Swaps in a minibinder against a Microbacteriaceae glutaminase

The target is a glutaminase from Microbacteriaceae, possibly a single domain of it: MTALADLLAEAIADLEGLPDESLGVWRQSRGIGRLRAAPTLQPAGRAWRLGVLLIDRQGNLYATGEVTRAIEPQIAVTSRTLLAEERREIRRAAARGKFPEGEVVNHSYTPIDVDELARAGASGPLLISDGIVRVRWKAGDGTRPLDAYLRERIGLLREG

The starting minibinder: MLDPEEYRERLAEISGPRAREEIVEVMERAYEEASALVRRGEASLEEIDRVYAAMLEANREWYSPEQDEYLDYFEELFAELQ

Predicted complex (target, then binder):
Amino acid sequence: MTALADLLAEAIADLEGLPDESLGVWRQSRGIGRLRAAPTLQPAGRAWRLGVLLIDRQGNLYATGEVTRAIEPQIAVTSRTLLAEERREIRRAAARGKFPEGEVVNHSYTPIDVDELARAGASGPLLISDGIVRVRWKAGDGTRPLDAYLRERIGLLREG
Amino acid sequence: MLDPEEYRERLAEISGPRAREEIVEVMERAYEEASALVRRGEASLEEIDRVYAAMLEANREWYSPEQDEYLDYFEELFAELQ
């Protein structure tokens, strides 16, 4: 895993100056009884989103979860589908948070445990195969070497 | 009631001139699938939710925040079909 740590440090250096996004965490209602407020998303740092991975400046690594924007929906139409209404409420929860208006917010992401990856050979979308770290980047059995995946995604982010 | 040309025009407006072709293709496929359900008299909230969920999963890697506005528009179209 020393090679992984070196790879992440190199990626962070390459990412410097490129656009990052907010990390958000859900905050539960803190009220008592009738005073309970709706759940909100609140700022929890920043990270670069590289496909299925998030990486921050401290070298923490996450599997991406969901992404929303901190902006109140301005649509007059009311959908009746359950999934669509859930996504609108998440957007409202981000708008209630202390994010800049319109901020891209990542939430429900999962930490990738580098020590677990080394011990068990897998953590989240990462696995060790034939002595190299690979990424499961979509549903199915396909994987790619992590270094190639990062290079491609940093390149796409740089192009912008 | 869905006009394919109007749908493509709105998709282009929401996605902007730099929308990735992969994103557009996924959204067009979802539109075609939902429209087919309506034409067959098989559209339901559950089945439309299924098409919508598949679209979101297919776009996970390429997700753009502007797509939230498109998702609202997509649902508006299917509210008219129900």

All structures and effects described here are model predictions, and none has been tested experimentally.

Step 1. D49W+E75Y underperforms the starting design in silico. The binder's Asp49, on helix 3, hydrogen-bonds to target Thr81 and the backbone of Leu82 and Leu83, while its Glu75, on helix 4, forms a salt bridge with target Arg88. With aromatic rings replacing both carboxylates, the model finds no reliable placement. Lost polar contacts or added bulk could be responsible, and neither swap can be singled out.

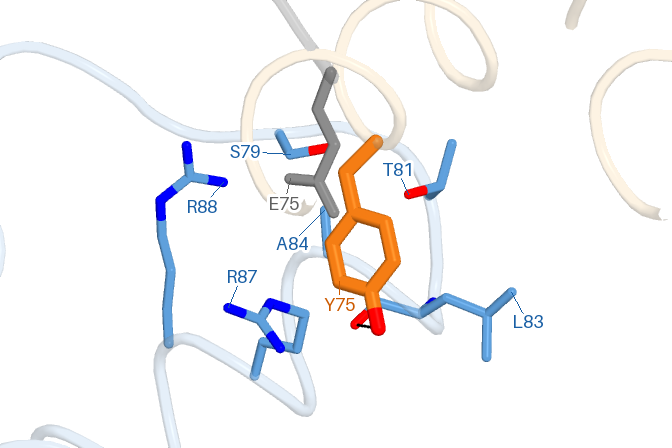
E75Y near target Ser79, Ala84 and Arg88, with the old side chain in gray, the new one in orange and target residues in blue. Dashes in these pictures mark polar contacts in a single prediction; the discussion ignores those that don't recur across predictions.

Step 2. A79E is predicted to strengthen binding. Ala79, on binder helix 4, has no persistent partner. Glutamate reaches target Val77 and hydrogen-bonds to Thr78 and the backbone of Thr78 and Ser79, so the gain plausibly comes from engaging a loop that alanine is too short to reach. This design becomes the baseline.

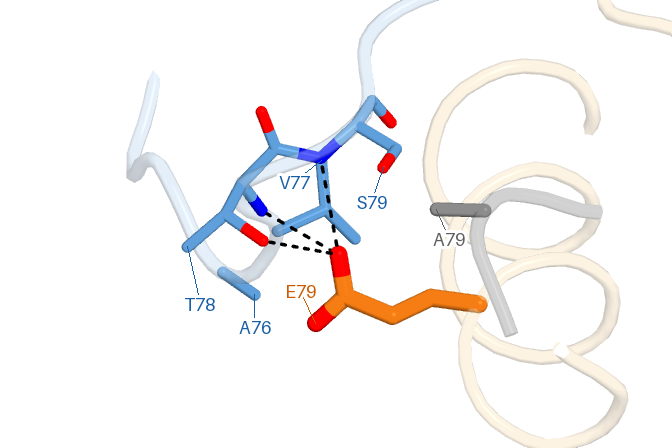
A79E beside target Val77, Thr78 and Ser79.

Step 3. D49S+E66S is predicted to bind much more weakly than the baseline. Serine is shorter than the binder's Asp49 and lacks its charge for engaging target Thr81 to Leu83. The second swap removes the salt bridge from binder Glu66 to target Arg69. No dependable complex emerges, and either loss may contribute.

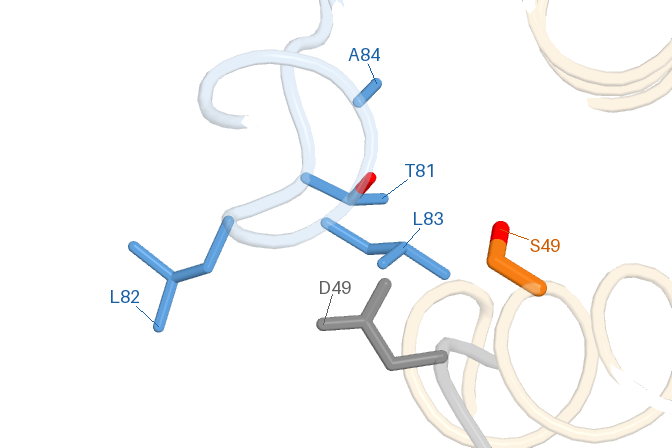
D49S with target Thr81, Leu82, Leu83 and Ala84.

Step 4. M55G underperforms by a wide margin in silico. The binder's Met55 makes no lasting target contact, yet the variant cannot be docked with confidence. Contacts do not explain this, but glycine is a poor helix former and may destabilize helix 3, which presents several interface residues.

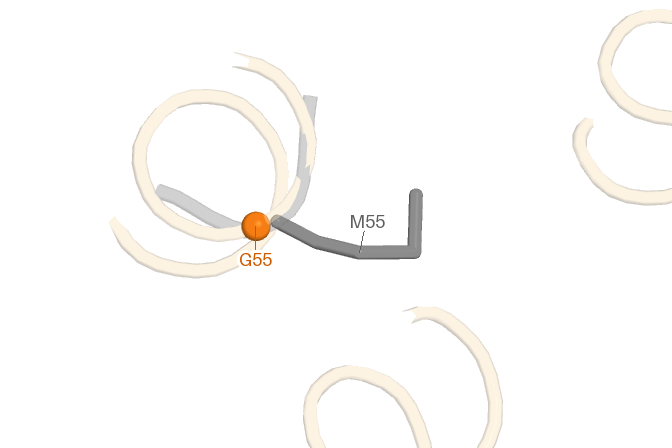
M55G, with no target residue close enough to be drawn.

Step 5. R60E is predicted to weaken binding sharply. Arg60, on binder helix 3, pairs with the target's Glu66, and after the swap the binder's position is uncertain. The likely reason is that a salt bridge gives way to repulsion between carboxylates.

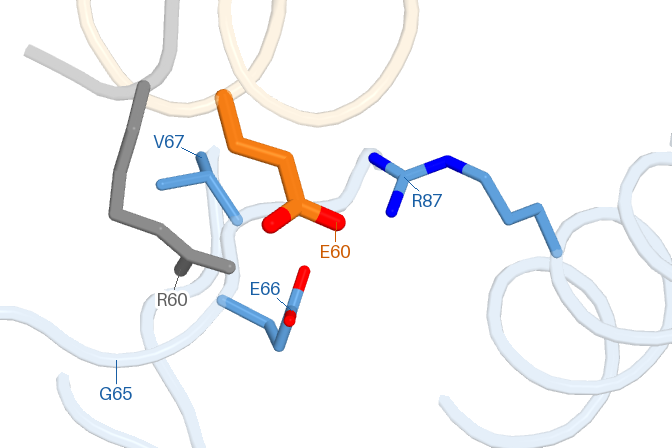
R60E laid onto the earlier design's pose, near target Gly65, Glu66, Val67 and Arg87.

Step 6. D49E outperforms the baseline in silico. The longer side chain still rests on target Thr81, but gives up aspartate's hydrogen bonds, and the binder shifts. Its Asp68 gains a backbone hydrogen bond to target Arg87, its Asp72 trades a salt bridge with Arg88 for one with Arg87, and its Tyr63 reaches Val104. Since position 49 itself loses contacts, the benefit probably lies in this repositioning. D49E joins A79E in the baseline.

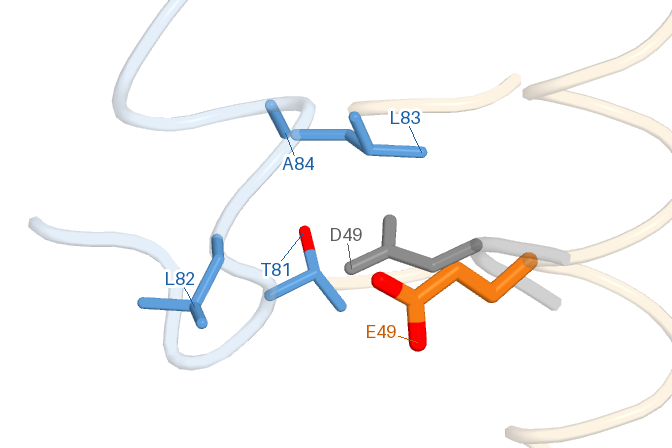
D49E against target Thr81, Leu82, Leu83 and Ala84.

Step 7. W62L+F78Y is predicted to bind far more weakly. Trp62, in the binder loop between helices 3 and 4, lies against target Arg153 and Leu156, while Phe78 on helix 4 covers target Thr81 and Ala84. Leucine offers less surface than tryptophan, and tyrosine adds a hydroxyl to a nonpolar ring. The model yields no convincing complex, and this step cannot separate the two effects.

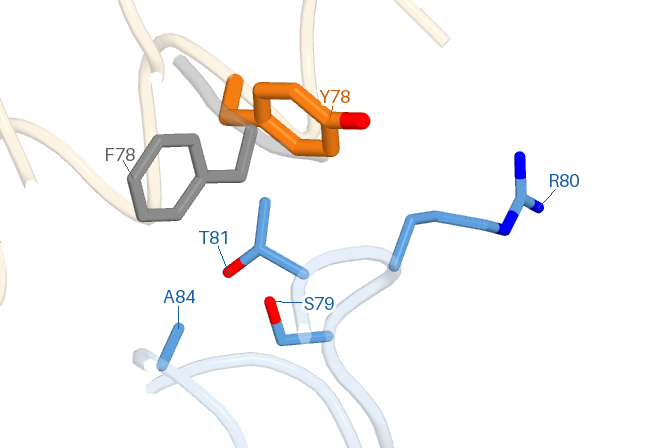
F78Y near target Ser79, Arg80, Thr81 and Ala84.

Step 8. L45F+E61D underperforms badly in silico, leaving the binder without a well-defined placement. Leu45 on binder helix 3 only grazes target Thr81, whereas Glu61 in the binder loop forms a salt bridge with target Arg153. Aspartate keeps the charge but may fall short, or the phenyl ring may crowd its surroundings.

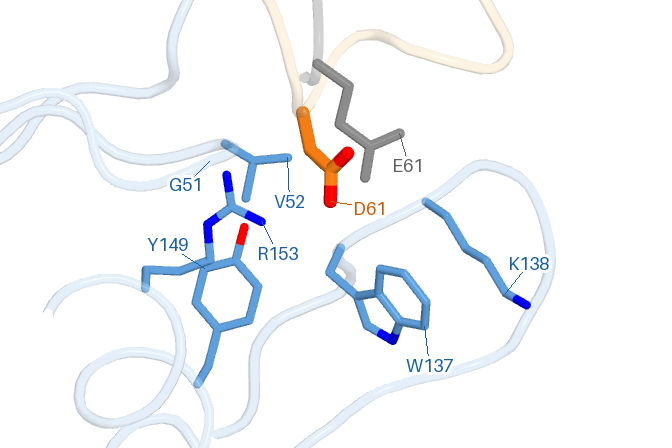
E61D among target Gly51, Trp137, Tyr149 and Arg153.

Step 9. E6R+N59K is predicted to bind more tightly. Binder position 6, on helix 1, has no steady partner before or after. On helix 3, Asn59 has none either, but Lys59 hydrogen-bonds to the backbone of target Val67, despite lying near the like-charged Arg87. The binder's Glu61 also settles against target Gly51. Lysine's reach is the more visible explanation, though neither swap is tested alone. Both enter the baseline.

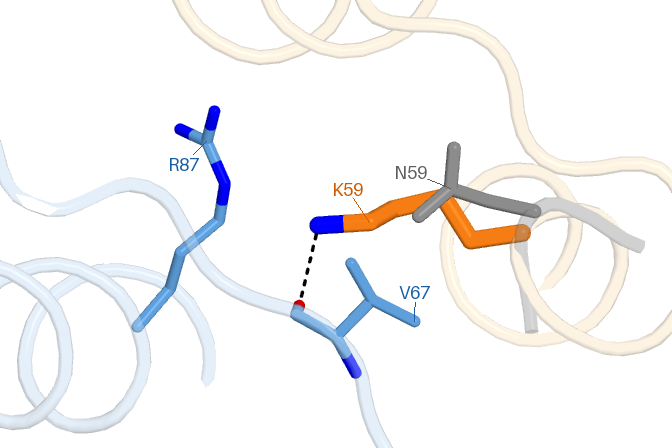
N59K with target Val67 and Arg87.

Step 10. L56A is predicted to weaken binding. Leu56, on binder helix 3, sits against target Leu83, which alanine only brushes. The salt bridge that binder Glu79 makes with target Arg88 in this baseline also disappears. The simplest reading is that Leu83 needs a nonpolar partner large enough to cover it.

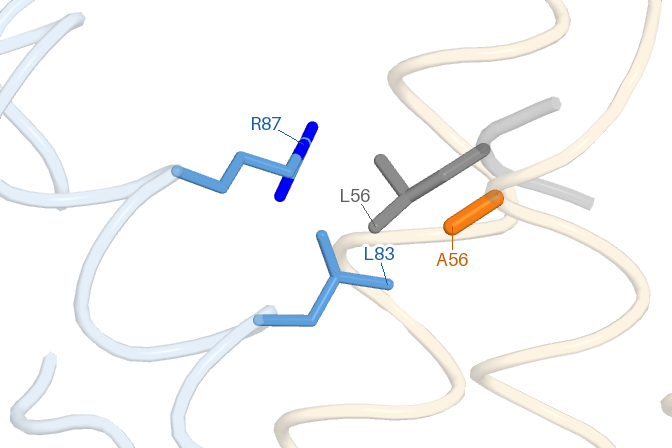
L56A beside target Leu83 and Arg87.

Step 11. E61K underperforms the baseline in silico. The binder's Glu61 touches target Gly51 and holds Arg153 through a salt bridge and a backbone hydrogen bond. Lysine keeps none of these contacts, as one might expect of a positive side chain facing an arginine.

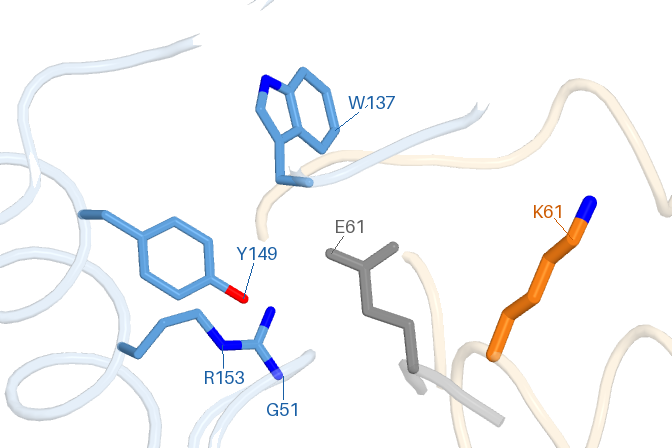
E61K near target Gly51, Trp137, Tyr149 and Arg153.

Step 12. With E49Y, binding is predicted to weaken considerably. In this baseline, binder Glu49 both touches and hydrogen-bonds to target Thr81. Tyrosine loses that bond, although it lies against Thr81 and Leu83 and hydrogen-bonds to the Leu83 backbone. Extra contact evidently does not compensate, which suggests that the carboxylate matters more here than surface area.

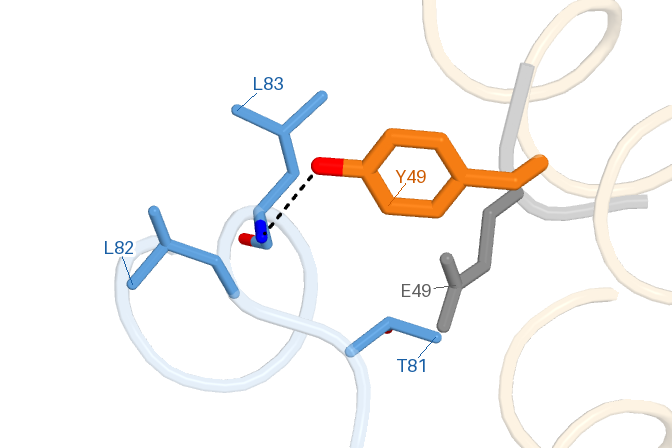
E49Y against target Thr81, Leu82 and Leu83.

Step 13. E49R is also predicted to bind much more weakly. Arginine still touches target Thr81 but makes no hydrogen bond to it, and binder Glu79 loses its salt bridge with target Arg88. A long polar side chain is apparently not enough, and positive charge probably suits this arginine-rich region poorly.

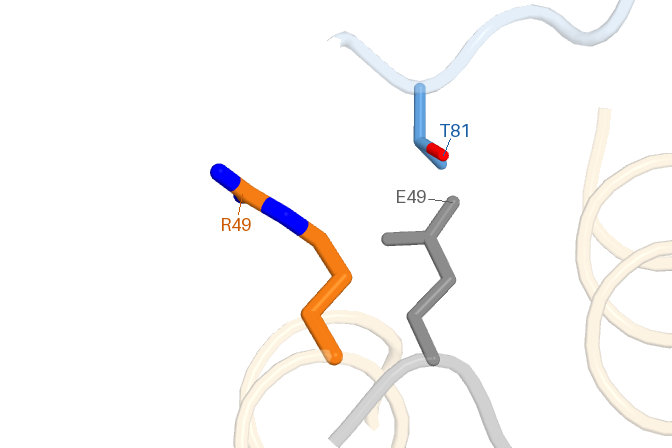
E49R next to target Thr81.

Step 14. F78Y, now on its own, strongly underperforms in silico. The ring stays on target Thr81 but leaves Ala84, and binder Tyr63 loses contact with the target's Arg49. The added hydroxyl may be hard to accommodate against this small patch. This swap could therefore account for step 7 without any contribution from W62L, although the baseline has since changed.

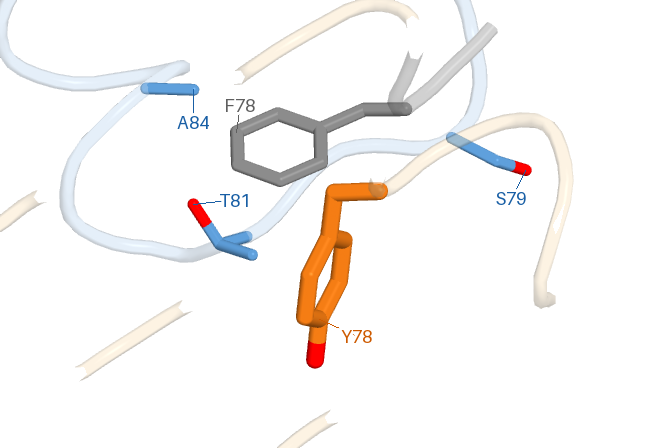
F78Y with target Ser79, Thr81 and Ala84.

Step 15. W62G+L71D is predicted to weaken binding severely, and the model cannot settle on a pose. Glycine removes the binder ring that covers target Arg153 and Leu156. Aspartate replaces Leu71 on helix 4, which lies along target Arg87. An acid beside an arginine looks attractive, but any benefit fails to rescue the pair, and each swap sacrifices nonpolar packing.

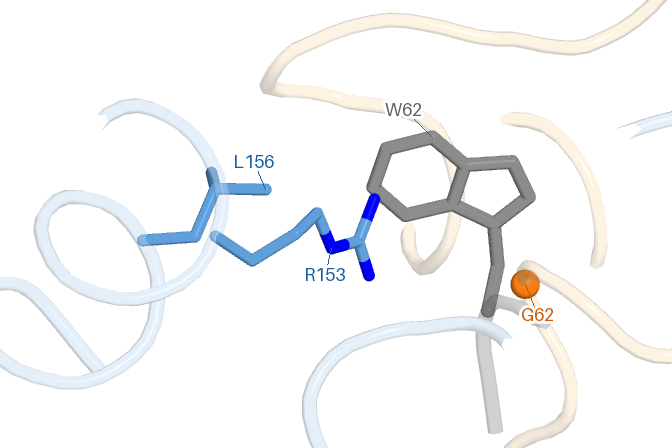
W62G opposite target Arg153 and Leu156.

Step 16. E61L+F78W underperforms in silico. The binder's Leu61 finds target Val52 but abandons Gly51 and Arg153. Its Trp78 keeps phenylalanine's contacts with target Thr81 and Ala84, while its Glu79 loses the bridge to Arg88. Losing Arg153 fits step 11, but the larger ring may share the cost.

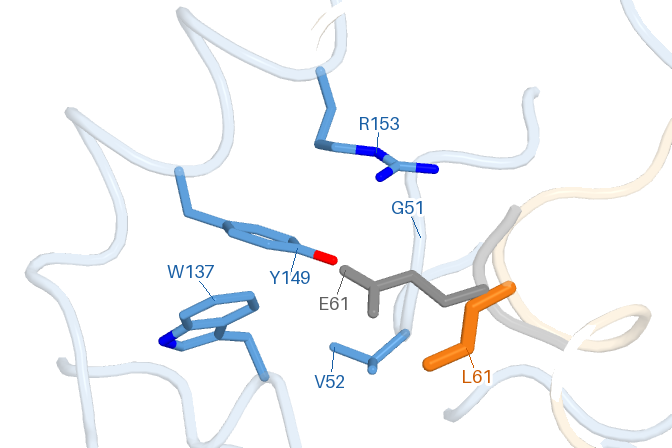
E61L among target Gly51, Val52 and Arg153.

Step 17. A53D is predicted to bind more weakly. Ala53, on binder helix 3, makes only glancing contact with target Leu83, and aspartate presses more fully against it. That puts a charge against a hydrocarbon side chain, probably at a desolvation cost. Aspartate is also less favorable than alanine within a helix.

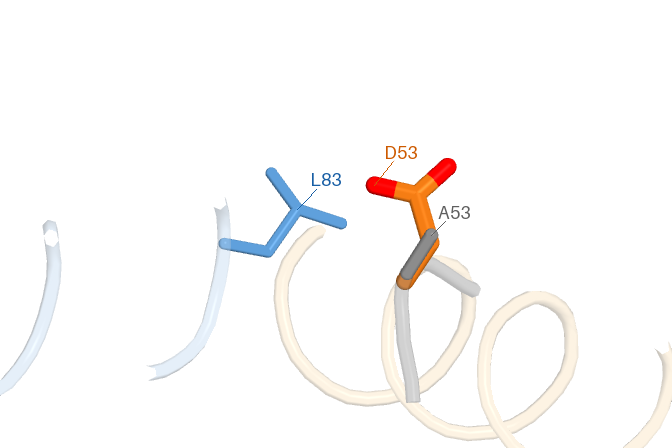
A53D beside target Leu83.

Step 18. E49M+Y52F falls far behind the baseline in silico, with no trustworthy docking. Methionine removes the binder carboxylate that hydrogen-bonds to target Thr81. Phenylalanine removes the hydroxyl of Tyr52, a helix 3 residue resting on target Leu83 and Ala84. Steps 12 and 13 make position 49 the likelier cause, but Y52F is never tested separately.

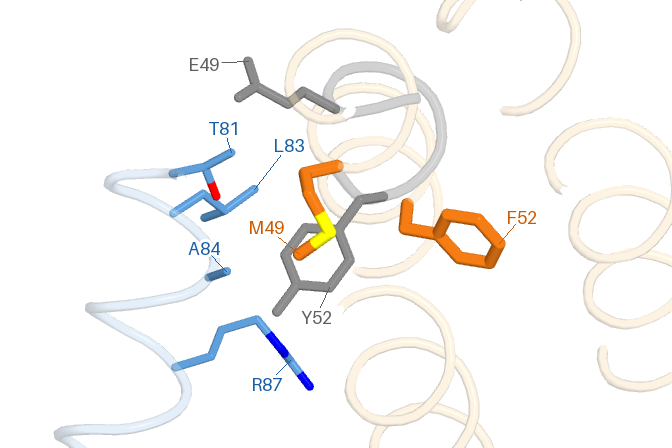
E49M+Y52F with target Thr81, Leu83, Ala84 and Arg87.

The best design is the baseline from step 9, carrying E6R+D49E+N59K+A79E. It has a confidently modelled interface and is predicted to bind much more tightly than the starting design.

Its sequence is: MLDPERYRERLAEISGPRAREEIVEVMERAYEEASALVRRGEASLEEIERVYAAMLEAKREWYSPEQDEYLDYFEELFEELQ

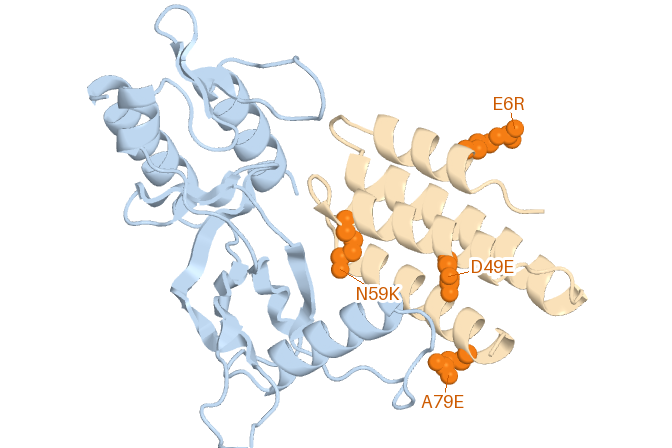
The final complex, with the target in pale blue, the binder in pale orange and side chains that differ from the start as orange spheres.

The predictions favor a binder that meets this target's arginines with acids. Binder Glu61 pairs with target Arg153, while Asp68, Asp72, Glu75 and Glu79 on helix 4 together engage Arg87, Arg88 and Arg91. At binder position 49, facing target Thr81, glutamate is the best residue tried. Positive charge has its places too: binder Arg60 is favored over glutamate near target Glu66, and Lys59 reaches the Val67 backbone, though its benefit is seen only together with Arg6.

Around target Thr81, Leu83 and Ala84, the models favor nonpolar packing, with leucine at binder position 56, phenylalanine at 78 and alanine rather than aspartate at 53. The binder's Tyr52 adds to that patch, its Leu71 lies on target Arg87, its Trp62 covers Arg153 and Leu156, and its Tyr63 rests on Arg49, Val67 and Val104. These are sensible to keep, although no single swap tests them.

The predictions argue against reversing the charge at binder positions 49, 60 or 61, placing tyrosine at 49 or 78, trimming Leu56, and putting glycine at 55, even though that position has no steady contact with the target.